# Fitting a minibinder to the charged surface of a sulfurtransferase

A surface that mixes acids, bases and hydrocarbon sets a binder two problems at once. Charged groups need partners that repay the water they give up, while nonpolar patches need side chains of matching shape. The target here, a sulfurtransferase from unclassified Gammaproteobacteria, presents such a surface to a 70-residue minibinder. All structures and outcomes are model predictions, and experiments might show different effects on binding.

Target sequence: MKNKVAFLSLIFISVIALSNMDSFKNPNNDQLSKIKVISVIELNNINQKINSNNLLLDVRTEEEFNLGHIPNAINIPHELLLNNLTTLNKHKEKNIYVYCRSGPRASLVINKLLSNGFNNIIDVEGDFLSWVNAELPIEKPE

Starting binder: SLELRLRRLLEEEDAVRAERRRRAPEKAAKPKHPVKSPADRISDAIDNRLGDRAEQLDVAIYFTKEAIAQ

The two are predicted to dock like this:
């Protein structure tokens, strides 16, 4: 009983935080604390070695992607992935690096992926804003 | 109601996305200057605020939809 009361109190706090999500990331996601994180500098170093065993996933809008994105990234907007993951089923065994503009959309997608049997997820720390601030190479469609 | 909240969030998201879309070609057409002017810094701040707000709305919309579905 005592542990359940403390647990419910933590859930209550998390629900309040969720109702205020307009201003910050979801703080109650324990699965995010377990995943691998990579810096934009480290990602840039390995991006020259990206092969068929890796997928770099940009979950921003198509409009954002078309204005500039990380080289070799594949764009699938977060809304589509949160609704249906079947486009990624063939990539479950790959290392999937996920980024958005500043983190919130990527966090939602990462949680969805982890809950659906994707176990090799890497969070790109600082997302596209950090990539741009580090002045790393940007790709654009013609 | 949750449904009314969702509708208001979606309306604001549409407005924010439209303003970001309107500003993107206008900003891309300007010549890049090695030193940013005060006007450029203000413009960048507006774009950052719009981007931050768009992401806040994306999260709020997701959780509001989740709450309705329960």
């Amino acid at each position: 009983m005592k542990n359940k009361v403390a647990f419910l109190s933590l859930i209550f706090i998390s629900v309040i935080a969720l109702s205020n999500m307009d201003s910050f990331k979801n703080p109650n996601n324990d699965q995010l604390s377990k995943i691998k994180v990579i810096s934009v500098i480290e990602l840039n170093n390995i991006n020259q070695k990206i092969n068929s065993n890796n997928l770099l996933l940009d979950v921003r809008t198509e409009e954002e992607f078309n204005l500039g994105h990380i080289p070799n990234a594949i764009n699938i907007p977060h809304e589509l992935l949160l609704n249906n993951l079947t486009t990624l089923n063939k990539h479950k065994e790959k290392n999937i690096y996920v980024y958005c503009r500043s983190g919130p959309r990527a966090s939602l997608v990462i949680n969805k992926l982890l809950s659906n049997g994707f176990n090799n997820i890497i969070d790109v720390e600082g997302d596209f804003l950090s990539w741009v601030n580090a002045e790393l190479p940007i790709e654009k469609p013609e | 109601s949750l449904e009314l909240r969702l509708r208001r969030l979606l309306e604001e998201e549409d407005a924010v996305r439209a303003e970001r879309r309107r500003r993107a070609p206008e900003k891309a057409a300007k010549p890049k200057h090695p030193v940013k002017s005060p006007a450029d810094r203000i413009s960048d701040a507006i774009d950052n605020r719009l981007g931050d707000r768009a992401e806040q709305l994306d999260v709020a919309i997701y959780f509001t939809k989740e709450a309705i579905a329960q």

The site centres on the target's loop C100–G103 and the helical residues P104 and R105 that follow it. The target's R101 and R105 supply positive charge, E63, E64 and E79 negative charge, and L67, L82 and L108 nonpolar surface. The binder's first helix faces mainly the acids, and its second runs across the arginines toward L82 and L108.

Each step mutates the reference, meaning the best design so far, and is compared with it. Mutated residues always belong to the binder.

## Step 1: R21->K and D52->N

R21, in the first helix, only grazes target E63, while D52, in the second, forms a salt bridge with target R101. The variant underperforms the reference in silico by a wide margin, and the starting design stays.

No reliable binding arrangement emerges. Lysine keeps its position positive, but asparagine cannot form an ion pair, so the lost bridge is the likelier cause, though the mutations are not separated.

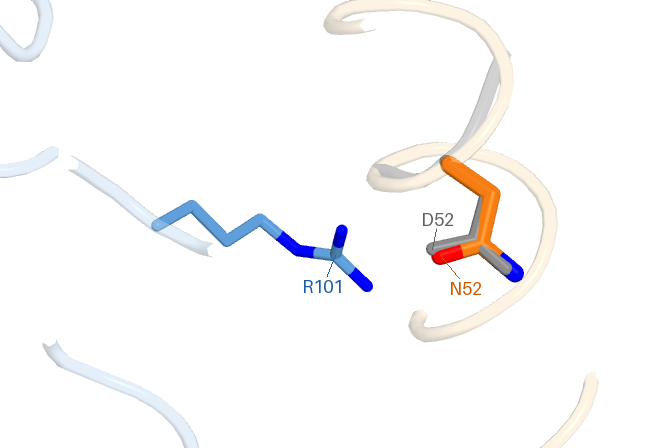
D52->N beside target R101, overlaid on the reference pose, with the old side chain gray, the new one orange and the target's residues blue. Dashes in these pictures mark polar contacts in a single prediction; only those that persist from model to model count as bonds in the text.

## Step 2: L9->M, E55->R, D58->N and F63->L

L9 has no lasting contact. In the second helix, E55 pairs with target R101 and R105, hydrogen-bonds to the loop and rests on P104. D58 lies against target H78 and bridges to R105, near the like charge of E79, and F63 covers target M21 and L108. In silico, this combination underperforms badly and is dropped.

Its placement is uncertain. Reversing one acid and neutralizing another plausibly turns attraction to the target's arginines into repulsion.

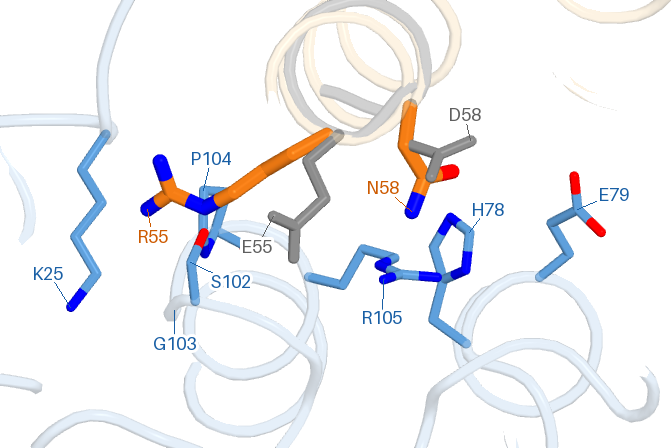
E55->R and D58->N overlaid near target H78, E79, S102 and R105.

## Step 3: V59->F

V59, in the second helix, sits against the ring of target P104. With phenylalanine here, the design falls far below the reference in silico.

The model cannot settle on a complex. Both side chains are hydrophobic, so shape is the probable issue: a benzyl group needs much more room than valine.

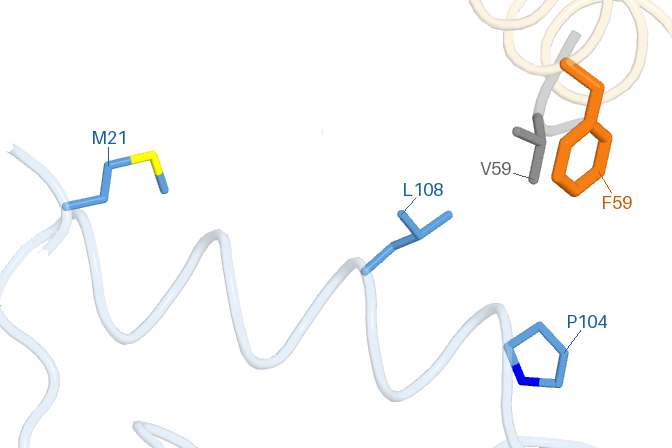
V59->F with target M21, P104 and L108.

## Step 4: Y62->L

Y62, further along that helix, lies across target L82 and L108. The leucine variant underperforms heavily in silico and is set aside.

No dependable contacts can be assigned. Leucine is nonpolar too, but it is shorter and lacks the flat ring, so it may fail to span both target leucines.

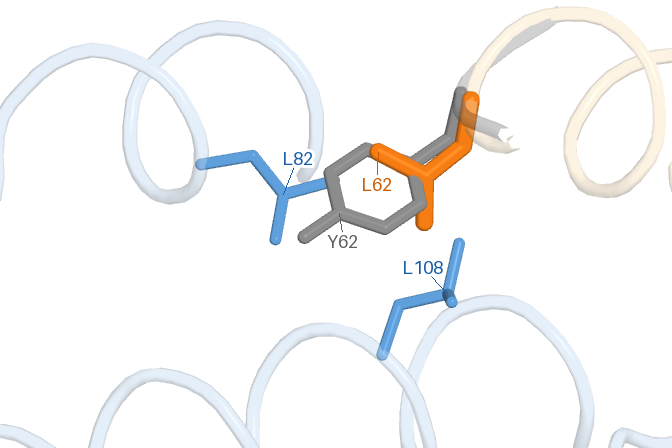
Y62->L overlaid beside target L82 and L108.

## Step 5: G51->W and F63->N

G51 makes only glancing contact with target R101, and F63 rests on target M21 and L108. Together the mutations underperform in silico by a large margin, leaving the reference unchanged.

W51 lies against target E64 and R101, while N63 finds no steady partner. The binder shifts, R20 loses its salt bridge to target E64 (and its proximity to the like-charged R101), and A24 leaves target L67. The indole may wedge the first helix away, so that a new contact costs existing ones, but its effect is not isolated.

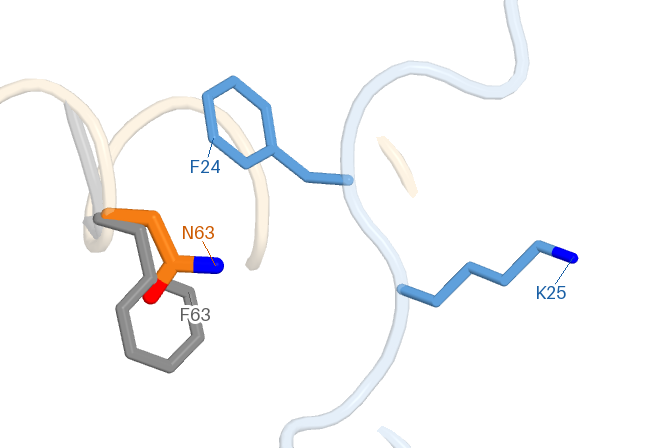
F63->N near target F24 and K25, with the old binder laid onto the new pose.

## Step 6: A60->V and F63->W

A60 just brushes target M21, next to where F63 meets target M21 and L108. The pair is discarded after underperforming severely in silico.

The binder has no well-defined position. Both replacements add bulk to the same stretch of helix and may crowd the target, and valine is also a poorer helix former than alanine.

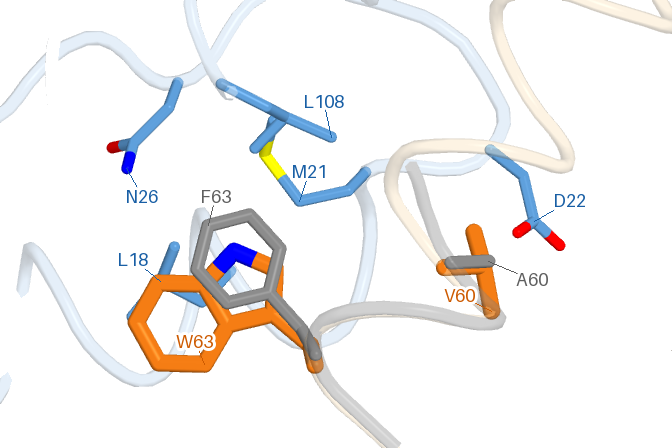
A60->V and F63->W overlaid near target L18, M21 and L108.

## Step 7: N48->L and G51->N

N48 makes a backbone hydrogen bond with target R101, which G51 scarcely reaches. The reference outperforms this variant by a long way in silico.

No trustworthy complex is predicted. Leucine brings hydrocarbon to a polar spot, and asparagine fills space that glycine leaves open. Either could disturb the approach to R101.

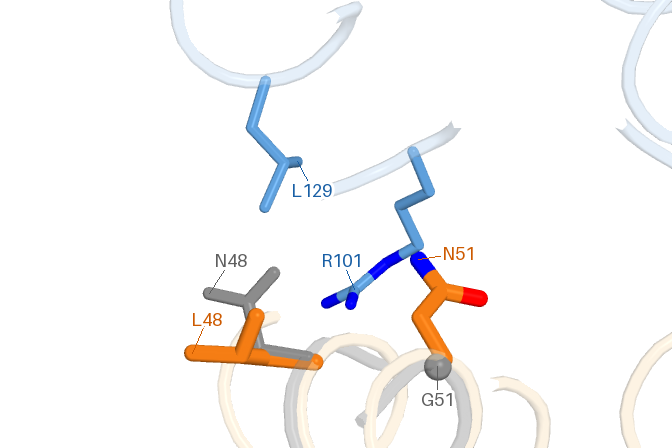
N48->L and G51->N overlaid with target R101 and L129.

## Step 8: D58->E and Y62->N

D58 contacts target H78 and pairs with R105, one helical turn from Y62 on target L82 and L108. The result is a steep drop in silico, and neither mutation is kept.

The interface is unresolved. Glutamate preserves the charge at greater length, whereas small, polar asparagine gives up the ring altogether. In light of step 4, losing tyrosine could be explanation enough.

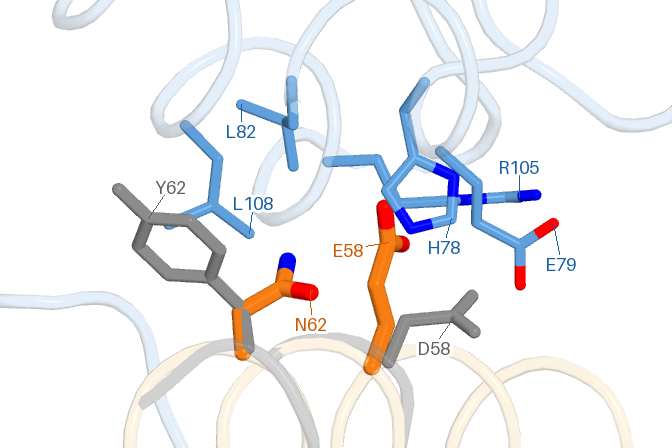
D58->E and Y62->N overlaid near target H78, L82, R105 and L108.

## Step 9: Y62->W

A larger aromatic replaces the tyrosine that covers target L82 and L108. In silico, tryptophan underperforms the reference substantially.

The model finds no convincing fit. Aromatic character alone appears insufficient, perhaps because the wider indole cannot lie where the phenol does.

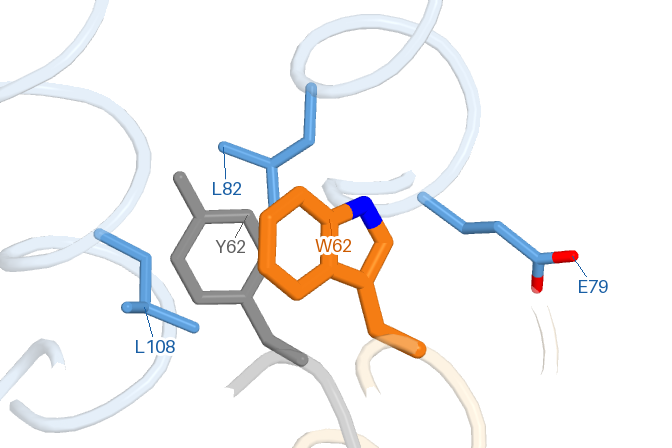
Y62->W with target E79, L82 and L108.

## Step 10: V59->K

The valine resting on target P104 becomes a long, positively charged residue. This variant underperforms sharply in silico, so V59 stays.

Its binding geometry is undetermined. Lysine would bring a positive charge near target R105, but the feature it shares with phenylalanine is greater size, which suggests a position with little spare room.

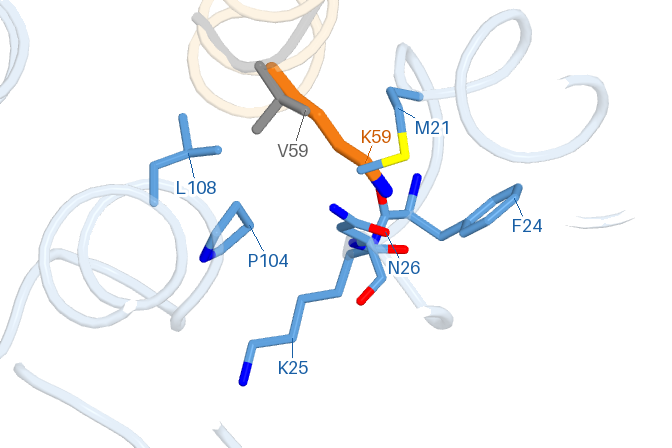
V59->K overlaid near target M21, K25, P104 and L108.

## Step 11: Y62->H

Histidine offers a smaller ring in place of the tyrosine on target L82 and L108. It trails the reference by a large margin in silico.

No clear complex forms in the model. Imidazole is more polar and probably covers the leucines poorly. Taken with leucine and tryptophan, it points to a need for tyrosine's particular dimensions.

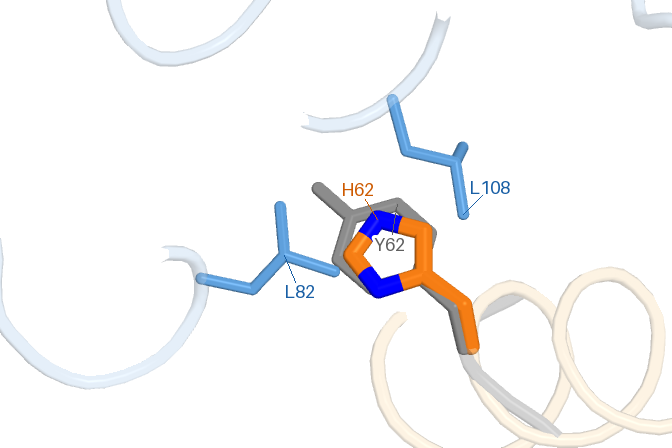
Y62->H overlaid beside target L82 and L108.

## Step 12: R21->Q, D52->L, E55->Q and D58->Q

R21 lies at the edge of target E63, while D52, E55 and D58 form an acidic stripe paired with target R101 and R105. The variant greatly underperforms in silico and is not retained.

Its contacts cannot be read with confidence. Glutamine can hydrogen-bond but carries no charge, and leucine offers neither feature, so the target's arginines presumably lose their counterions.

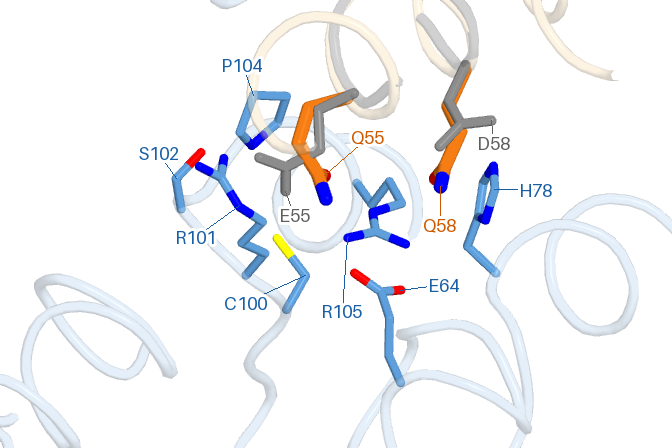
E55->Q and D58->Q overlaid near target H78, R101, S102 and R105.

## Step 13: R17->L, G51->S, D52->L and E55->Q

R17 bridges to target E79 from the first helix. G51 and D52 flank target R101, and E55 engages the loop and both arginines. Once tested in silico, the set underperforms by a wide margin, and the reference holds.

The binder cannot be placed reliably. Keeping D58 is not enough to rescue it, probably because ion pairs disappear from both helices at once.

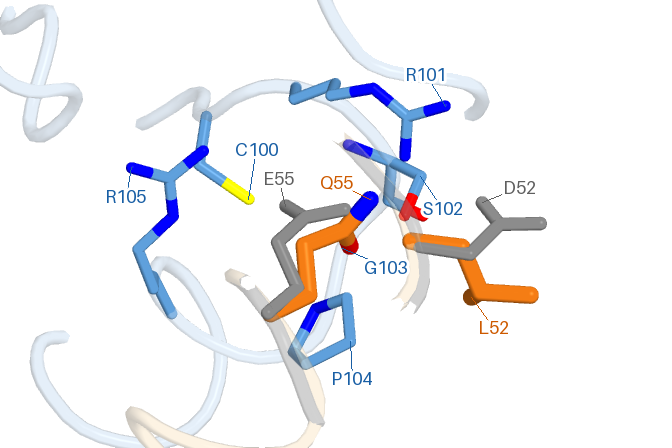
D52->L and E55->Q overlaid on the target stretch from C100 to R105.

## Step 14: R17->S, R20->N, R53->A and Q56->N

R17 pairs with target E79. R20 lies along target E64 and pairs with it, although the like-charged R101 is close. R53 and Q56 have no regular partners. This design underperforms drastically in silico and is abandoned.

No firm arrangement is found. Short, neutral residues cannot replace arginine's reach and charge, so the first helix may lose its hold on the target's acids.

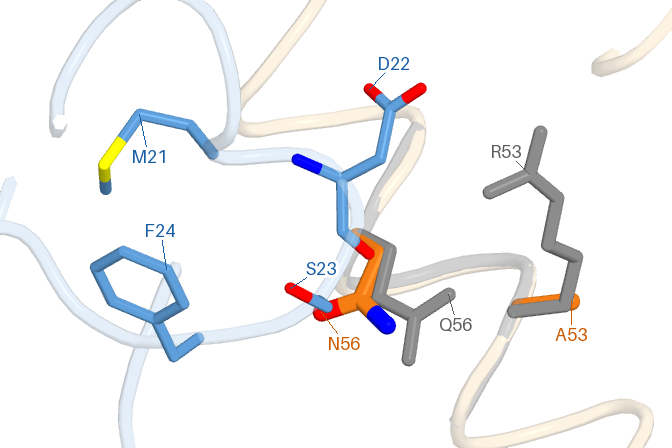
R53->A and Q56->N overlaid near target M21, D22, S23 and F24.

## Step 15: R5->E, L9->K, E13->Q and E55->Q

R5 and L9 make no consistent contact, E13 sits near the like charge of target E79, and E55 reaches target R101, S102 and R105. The outcome in silico is far poorer than the reference, which remains the starting design.

The complex is ill-defined. Neutralizing E13 should ease a repulsion, so suspicion falls on E55->Q, which keeps glutamate's shape but removes its charge. The accompanying mutations leave this unproven.

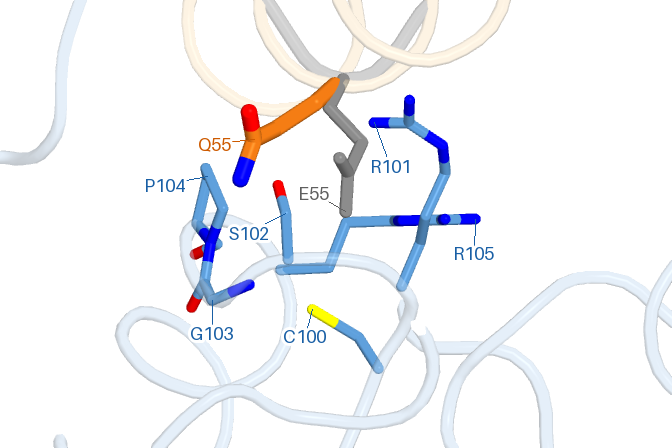
E55->Q overlaid with target R101, S102, P104 and R105.

## Step 16: E13->R and D40->E

E13 faces a fellow acid, target E79, while D40, in the second helix, has no stable contact. The variant outperforms the reference in silico and takes its place, carrying both mutations forward.

The binder moves, R13 makes light contact with target E79, and E40 remains unengaged. Exchanging repulsion for a complementary charge is the likely benefit, although glutamate's greater helix propensity at position 40 may contribute.

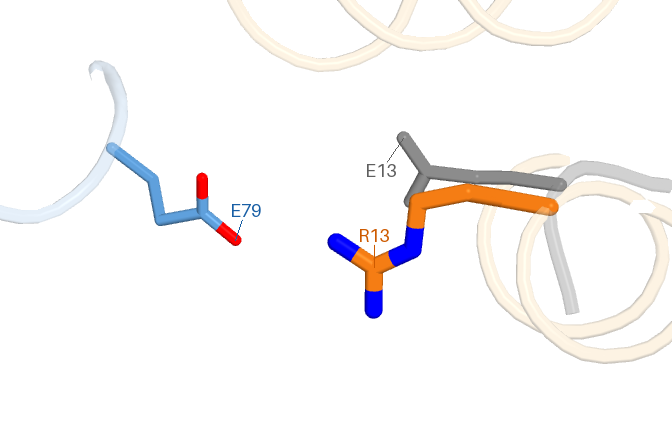
E13->R beside target E79.

## Step 17: R21->L and E55->F

In the current reference, R21 forms a salt bridge with target E63, and E55 still pairs with target R101 and R105 and hydrogen-bonds to S102. The double mutant underperforms strongly in silico, so the step 16 design stays.

No credible fit results. Hydrophobic side chains at these positions would probably shield charged target groups from water without giving them partners.

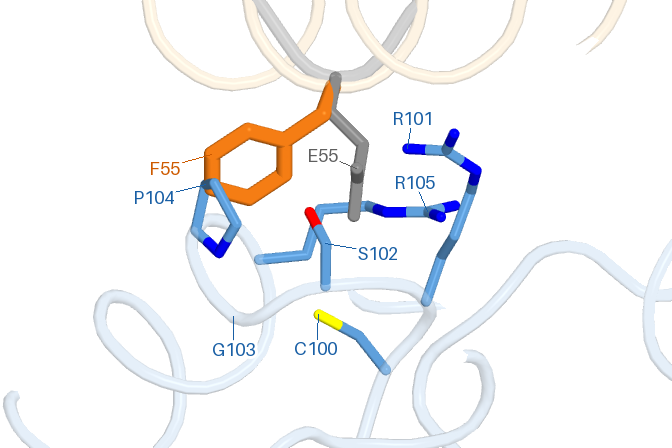
E55->F overlaid with target R101, S102, P104 and R105.

## Step 18: P25->A

P25, in the first helix, has no persistent contact with the target. Alanine outperforms proline in silico, and this design becomes the reference.

A25 has no steady partner either, so contacts do not explain the gain. Alanine restores the backbone NH that proline lacks and may let the helix adopt a more favorable shape.

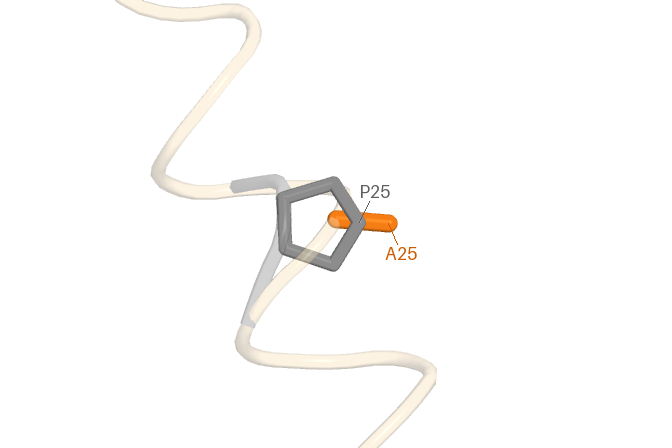
P25->A, with no target residue close enough to be drawn.

## Step 19: D14->E, P38->L, A45->R and F63->E

D14, P38 and A45 make no regular contact, while F63 now rests on target L108 alone. In silico, the combination outperforms the reference, and all of it is adopted.

None of the new side chains contacts the target steadily, but the binder shifts. K65 gains a salt bridge to target E79 as R17 loses its own, and D58 no longer sits close to that acid. The gain may come from this rearrangement or from better helix formation with E14 and L38. No single mutation can be credited, although F63 proves dispensable in this setting.

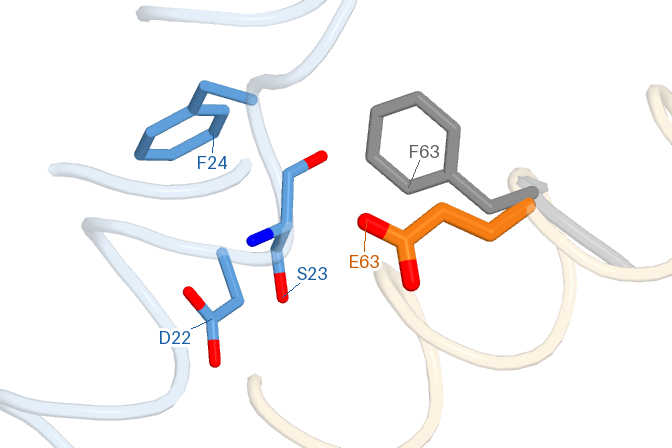
F63->E near target D22, S23 and F24, with the old binder laid onto the new pose.

## What the target asks of a binder

The best design overall comes from step 19 and carries E13->R, D14->E, P25->A, P38->L, D40->E, A45->R and F63->E. It far outperforms the starting design in silico, and its interface is predicted with confidence.

Final binder: SLELRLRRLLEEREAVRAERRRRAAEKAAKPKHPVKSLAERISDRIDNRLGDRAEQLDVAIYETKEAIAQ

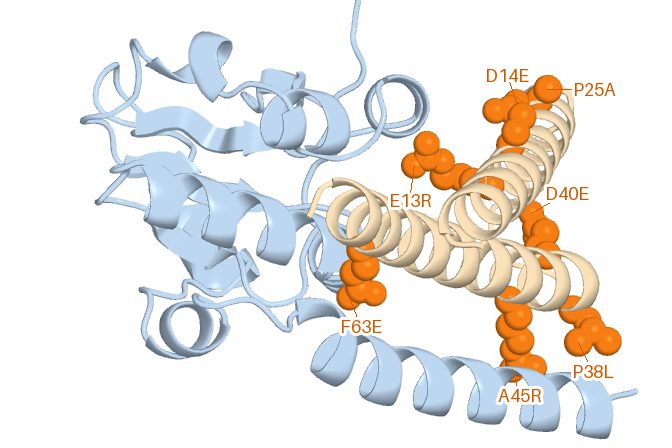
The final complex, with the target pale blue, the binder pale orange and the side chains that differ from the start as orange spheres.

The predictions favor an acidic stripe facing the target's arginines: D52 toward R101, D58 toward R105 and against H78, and E55 between them, pairing with both and hydrogen-bonding to S102. Binder N48 adds a backbone hydrogen bond with target R101. Every variant that removes one of these charges underperforms, though always alongside other mutations.

Around this centre, the predictions favor long, basic side chains opposite the target's acids. Binder R20 pairs with target E64, R21 with E63, and both R13 and K65 with E79. Nonpolar contacts appear to depend on fit: binder A24 meets target L67, and single mutations support compact valine at 59 on target P104 and tyrosine at 62 on target L82 and L108.

The modelled results argue against neutralizing the acidic stripe, enlarging position 59 or exchanging Y62, and more tentatively against adding bulk at 51 or leaving an acid at 13. They leave room for change away from the target, where replacing the proline at 25 with alanine improves the prediction without adding a contact.